The target is an EfeO-type cupredoxin-like domain-containing protein from Actinomycetes.

Target sequence: MTPHPRTLLPAVCAAALLAAACGGQPAAPGAITVQASDTVCTLSATSAPAGTVRFDITNTGSQVTEFYLYGEGDQIIGEVENIGPGLTRTLIADVPQAGRYTTACKPGMRGEGIRGEFTVTG

Starting minibinder: NLLYYFYNLFYLADQQMQQYFQRRRRRAARRGGGGDDDYYRYYYRRFSRLMFYIMEFLLKRYA

In silico complex, binder last:
């Protein structure tokens, strides 16, 4: 792309695209990391303050997996699916009410999942 | 390999769809509606899950 005084907007857009591609949303401070394997579901923390909660789920297993945050009665608060082996996907969930929640990693995207208690504090 | 190319392209497209559905759910929750009743999400979810099972099988078999 050639720079040109009257076409600076294309150059600015190209720079913005490069910054976005280079930046890709990396793990934010305070994100909870999840190591989801075929047999275990390990979170870096099992609690978070009420508000917006971010999970970064890395599939360390051999099966496509998914991750759920459940509320009362397995109401789905948030979900992210189709996480390929060795890959990472992000779930951003709004959880304004303090309480007890359930996390679930579902290797093979089948069944009730590998569940853990997750506490949201007020 | 053509299978890996197609897999990666579909994976990235699905990632955008997942983020879109997450944003819609958050907006609905803030309005007090709650619940997971999005018609498009339900059918897309079933389609994408099947496609990923098929793609993973093909990669194992032919790549």
């Amino acid at each position: 792309m050639t720079p040109h005084p009257r076409t600076l907007l294309p150059a600015v857009c190209a720079a913005a695209l490069l910054a976005a591609a280079c930046g890709g949303q990396p793990a934010a401070p305070g994100a909870i990391t999840v190591q989801a394997s075929d047999t275990v579901c390990t979170l870096s923390a099992t609690s978070a303050p009420a508000g917006t909660v971010r999970f970064d789920i890395t599939n360390t297993g051999s099966q496509v997996t998914e991750f759920y945050l459940y509320g009362e009665g397995d109401q789905i608060i948030g979900e992210v699916e189709n996480i390929g082996p060795g890959l990472t996907r992000t779930l951003i969930a709004d959880v304004p009410q303090a309480g007890r929640y359930t996390t679930a990693c579902k290797p093979g995207m089948r069944g009730e999942g590998i569940r853990g208690e997750f506490t949201v504090t007020g | 390999n053509l299978l890996y190319y197609f897999y990666n392209l579909f994976y990235l497209a699905d990632q955008q769809m997942q983020q879109y559905f997450q944003r819609r759910r958050r907006r609905a929750a803030r309005r007090g509606g709650g619940g997971d009743d999005d018609y498009y999400r339900y059918y897309y979810r079933r389609f994408s899950r099947l496609m990923f099972y098929i793609m993973e099988f093909l990669l194992k078999r032919y790549a």

All structures and binding changes here come from a prediction model and its scoring, with nothing measured in the lab.

What happens with Q to K at position 18 and R to K at position 30? In the binder's first helix, Q18 hydrogen-bonds to the backbone of target E81, and R30 forms a salt bridge with target D94. Predicted affinity falls sharply. The model cannot place this mutant reliably, leaving no new contacts to read, and either substitution could be responsible.

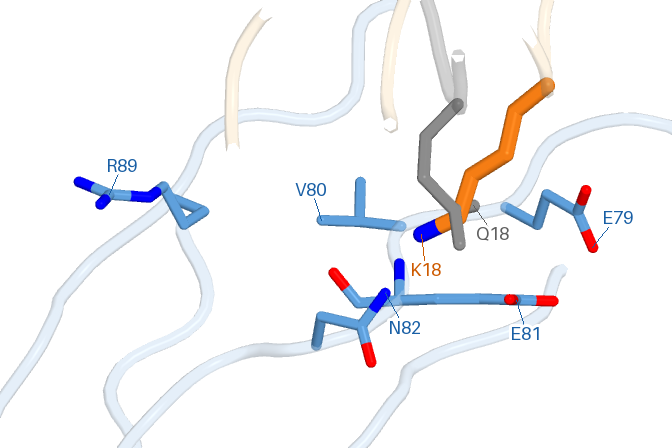
Q to K at position 18 near target E81 and N82, with the old side chain gray, the new one orange and target residues blue. These views use one predicted model apiece and draw its polar contacts as dashes; a bond that most other predictions lack is treated as absent in the text.

How about R to K at position 25 with R to Y at position 41? These arginines, one on each helix, both pair with target E79, and R25 also bonds to the target's I76 backbone. Computed binding holds steady, so the starting design remains the current lead. K25 keeps the backbone bond and rests against target I77, while Y41 hydrogen-bonds to E79. The new contacts may offset the lost salt bridges.

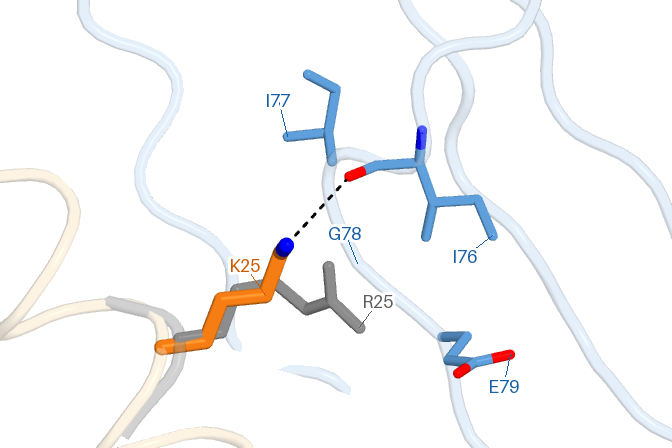
R to K at position 25, beside target I76, I77 and E79.

What does R to L at position 49 do? On the second helix, R49 bridges target E66 and E81 and both touches and hydrogen-bonds to target M109. Predicted affinity rises, and this mutant becomes the current lead. L49 keeps only the packing against M109, but binder R45 picks up E66, perhaps covering for the missing charge.

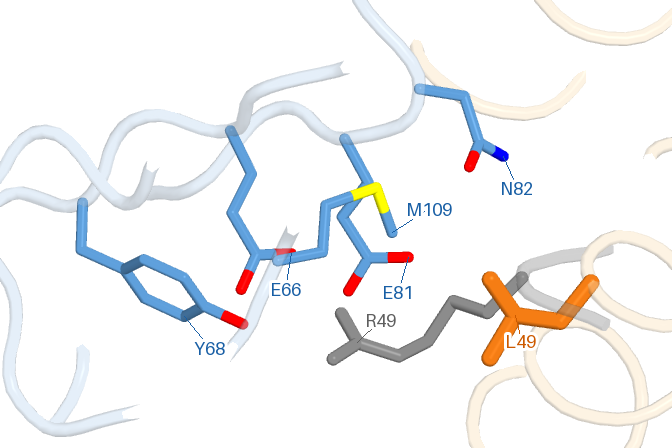
R to L at position 49, near target E66, E81 and M109.

Does Y to R at position 53 matter, given that this second-helix tyrosine has no stable contact with the target? The mutant is superior by the score and takes over as the current lead. R53 makes no lasting contact either, so the interface offers no direct explanation.

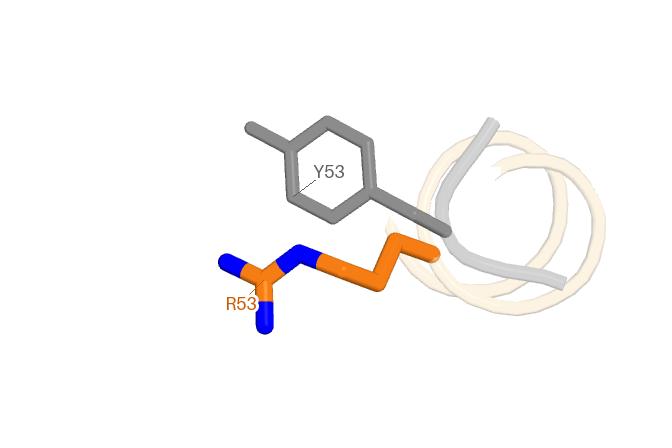
Y to R at position 53, with no target residue close enough to draw.

What if L to R at position 49 now replaces the leucine lying against target M109? Predicted affinity is essentially unchanged, and the current lead keeps leucine. R49 recovers its bonds to target E66, E81 and M109, and binder R53 reaches the target's G108 backbone, while binder R41 loses some contacts. Added bonds need not bring a net gain.

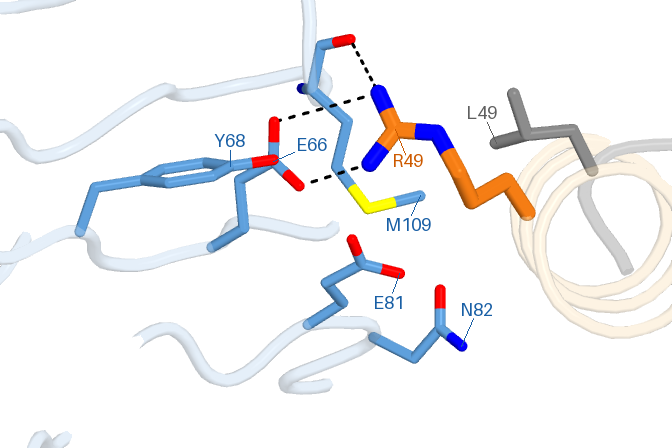
L to R at position 49, near target E66, E81 and M109.

Where do Q to R at position 18 and Q to N at position 22 take the design? Binder Q18 bonds to the target backbone at E81, and Q22 does so at T90 and I92 while touching L91. Computed binding goes down steeply, with no trustworthy placement of the binder. Arginine may be too large, or asparagine too short, to preserve those bonds.

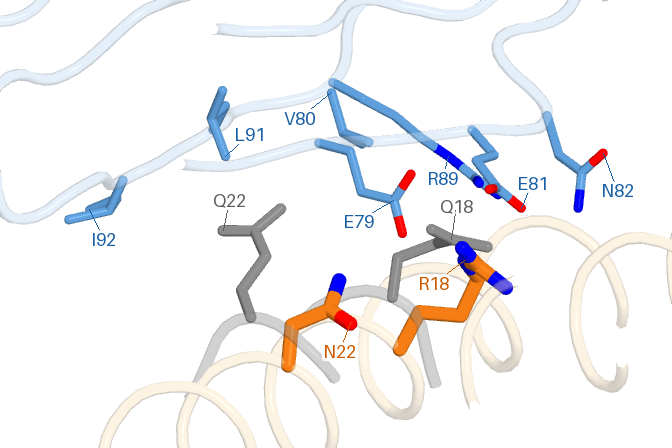
Q to R at position 18 and Q to N at position 22, near target E81, L91 and I92.

Consider R to Y at position 26 with R to I at position 30: what follows? Both first-helix arginines pair with target D94, and R26 also lies against target I92. The mutant is far inferior by the score, and its binding position is unresolved. Leaving D94 without either positive partner is a plausible cause.

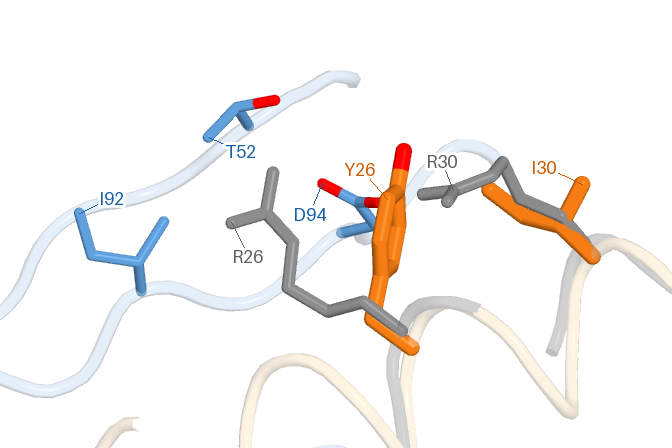
R to Y at position 26 and R to I at position 30, near target I92 and D94.

How does Q to E at position 15 fare alongside L to R at position 49? Binder Q15 only grazes target R89, and L49 rests on target M109. Predicted affinity rises, and both substitutions enter the current lead. R49 again engages target E66, E81 and M109, while E15 still just brushes R89. Since R49 alone made no difference in this background, E15 probably contributes, perhaps through attraction to the positive R89.

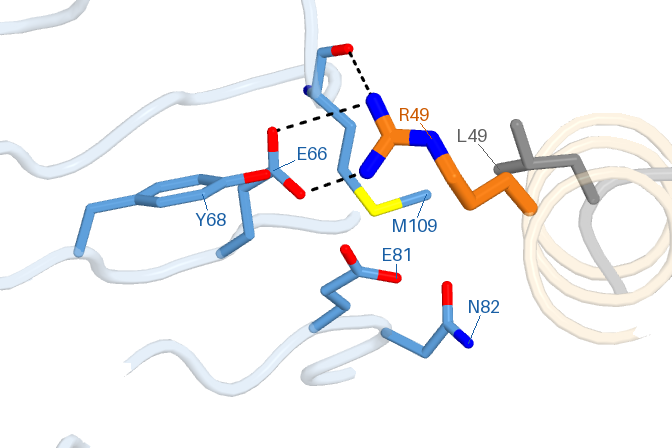
L to R at position 49, with target E66, E81 and M109.

What comes of R to K at position 41 and F to M at position 52? Binder R41 pairs with target E79, and F52 sits against target N82. Computed binding goes up, making this mutant the current lead. K41 preserves the salt bridge, and M52 touches target V64 as well as N82. Flexible methionine may fit this surface better than a ring, though neither substitution is tested alone.

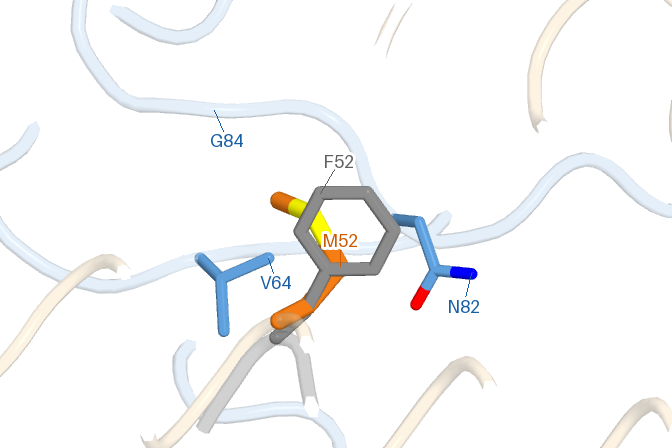
F to M at position 52, beside target V64, N82 and G84.

And R to M at position 26 with M to Y at position 52? Binder R26 bonds to the target's I92 backbone and lies along I92, A93 and D94, while M52 covers target V64 and N82. Predicted affinity falls a long way. M26 touches only D94, and Y52 keeps V64 but trades N82 for packing and a backbone bond at target G84. Either loss could outweigh the new bond.

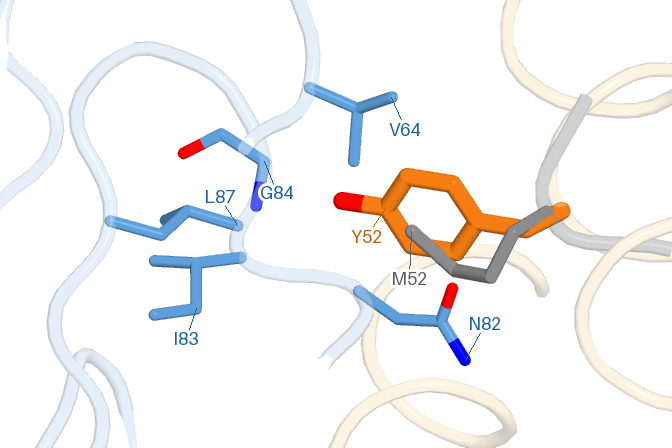
M to Y at position 52, near target V64, N82 and G84.

What is the effect of A to R at position 29, a first-helix site with no regular target contact? Computed binding stays level, and the current lead stands. R29 reaches target I77, but that peripheral touch apparently adds little.

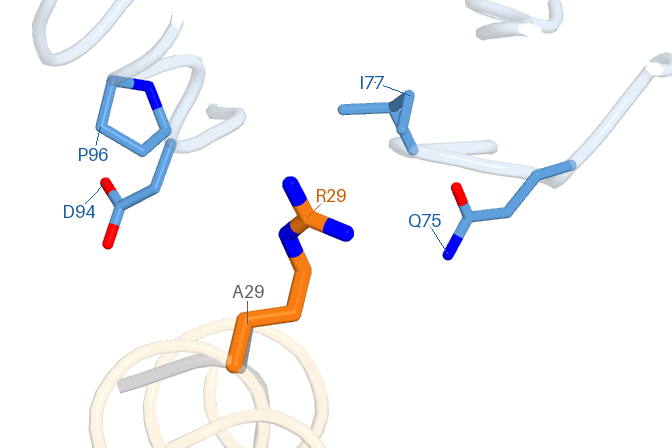
A to R at position 29, near target I77 and D94.

How do Y to F at position 11 and R to L at position 53 play out? Binder Y11 hydrogen-bonds to target N82, G84 and R89 and rests on L87. R53 bonds to the target backbone at G108 and M109, close to the like-charged R110. This mutant is inferior by the score. F11 still packs but keeps only its own backbone's bond to R89, and L53 loses touch with the target. Both shed polar contacts, so either may account for the decline.

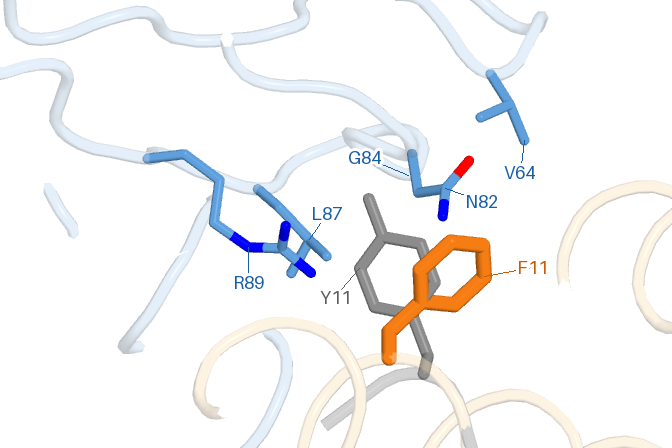
Y to F at position 11, among target N82, G84, L87 and R89.

What about M to Q at position 52 alone, where methionine meets target V64 and N82? Computed binding goes down markedly. Q52 retains only V64, and binder Y11 loses hydrogen bonds to target N82, G84 and R89. A nonpolar side chain here, whether methionine or phenylalanine, probably helps seat Y11 in a way the polar amide cannot.

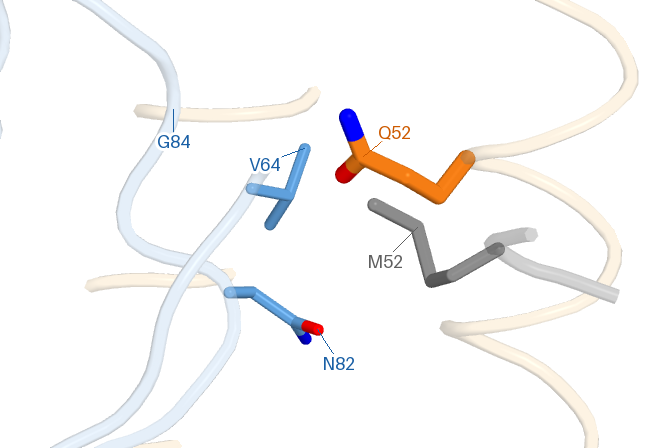
M to Q at position 52, beside target V64 and N82.

What changes with D to A at position 36, in the binder's connecting loop and without steady target contact? Predicted affinity stays about the same, and the substitution is not kept. A36 is equally detached, which probably explains the indifference.

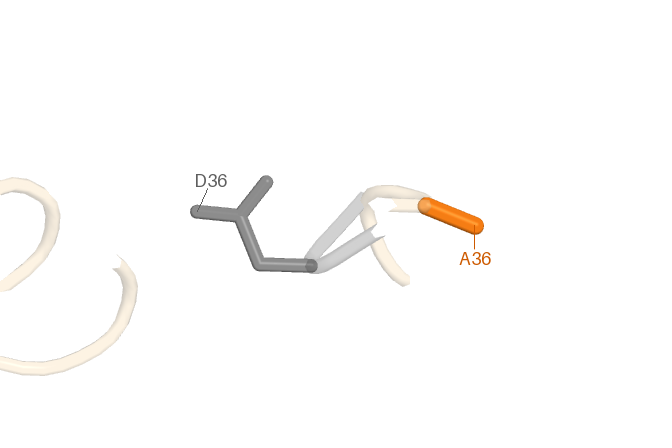
D to A at position 36, with no target residue near enough to show.

What results from R to W at position 45 and R to K at position 49? Both arginines pair with target E81, and R49 also holds target E66 and M109. The mutant is greatly inferior by the score. W45 lies against target E79 and E81 with no charge to offer, while K49 keeps both salt bridges but loses the M109 backbone bond. Since leucine is tolerated at 49, tryptophan among the acids is the likelier cause, though it is not tested alone.

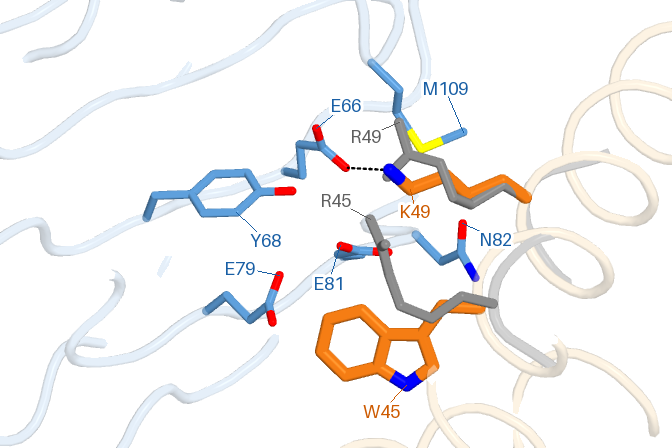
R to W at position 45 and R to K at position 49, near target E66, E79, E81 and M109.

How does the design respond to R to A at position 25 and R to K at position 26? Binder R25 engages target I76 and E79, and R26 spans target I92 to D94. Predicted affinity falls. A25 makes no sustained contact, and K26 merely touches D94. Both backbone hydrogen bonds to the target's strands disappear, which may explain the loss.

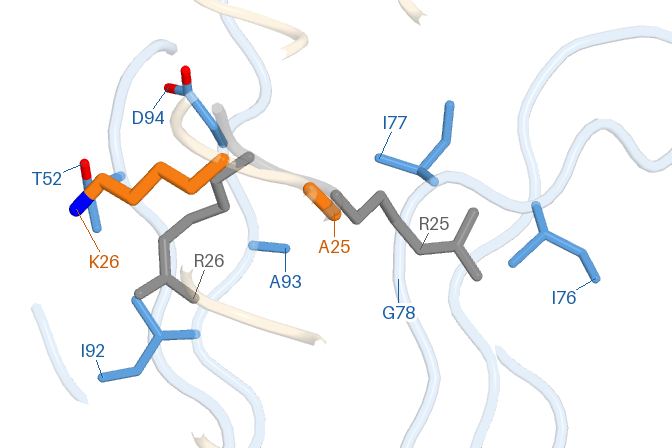
R to A at position 25 and R to K at position 26, near target I76, I92 and D94.

Does G to S at position 34, a loop site with no lasting target contact, make a difference? The score is comparable, and the current lead keeps glycine. S34 also stays off the target, so it likely has little to influence.

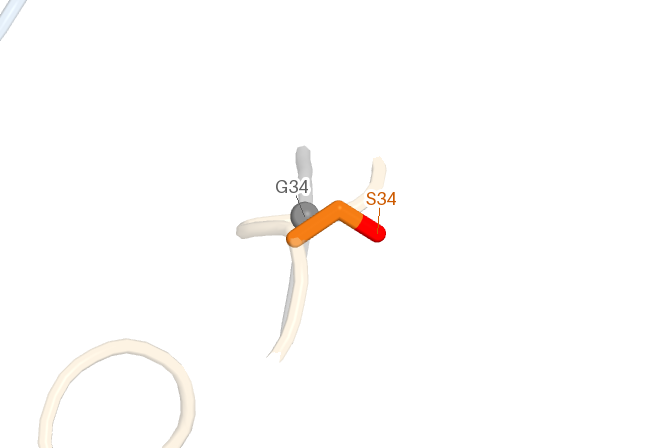
G to S at position 34, with no target residue within drawing range.

What does L to Y at position 12 bring to a first-helix site lacking stable target contact? Computed binding remains level, and the current lead is retained. Y12 finds no partner either, suggesting that this site lies outside the interface.

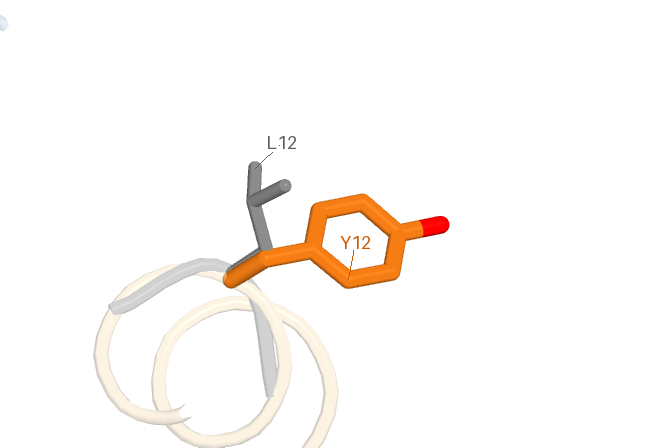
L to Y at position 12, with no target residue close enough to appear.

The best design overall carries E15, K41, M52 and R53, with arginine restored at position 49. It is far superior to the start by the score, and its interface is predicted with confidence.

Final sequence: NLLYYFYNLFYLADEQMQQYFQRRRRRAARRGGGGDDDYYKYYYRRFSRLMMRIMEFLLKRYA

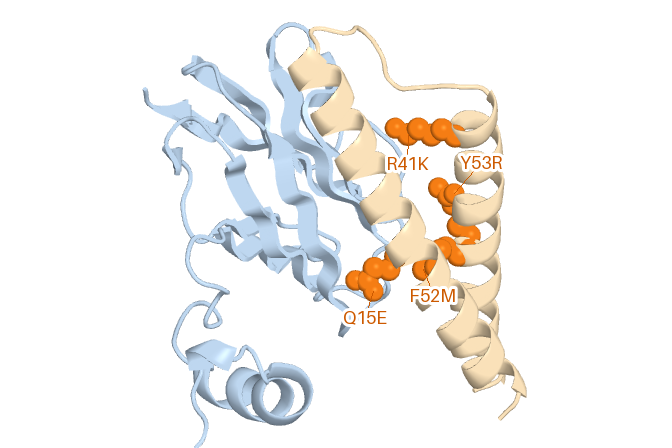
The whole final complex, with the target pale blue, the binder pale orange and side chains that differ from the start as orange spheres.

The predictions favor a binder whose first helix hydrogen-bonds to the target's exposed backbone: Y11 at N82 and G84, Q18 at E81, Q22 at T90 and I92, R25 at I76 and R26 at I92. They also favor matched charges, with binder D14 and E15 near target R89, R30 at D94, and K41, R45 and R49 facing the acidic E79, E81 and E66. Position 49 also accepts leucine against target M109. Binder position 52 suits a nonpolar side chain, such as methionine, against target V64 and N82, and position 53 suits arginine near the target's G108 and M109 backbone.

The clearest thing to avoid is glutamine at 52. Paired substitutions also argue, less specifically, against replacing the glutamines at 18 and 22, removing the positive charges near target D94, or putting tryptophan at 45. The substitutions tried at binder positions 12, 29, 34 and 36 leave predicted binding about where it was.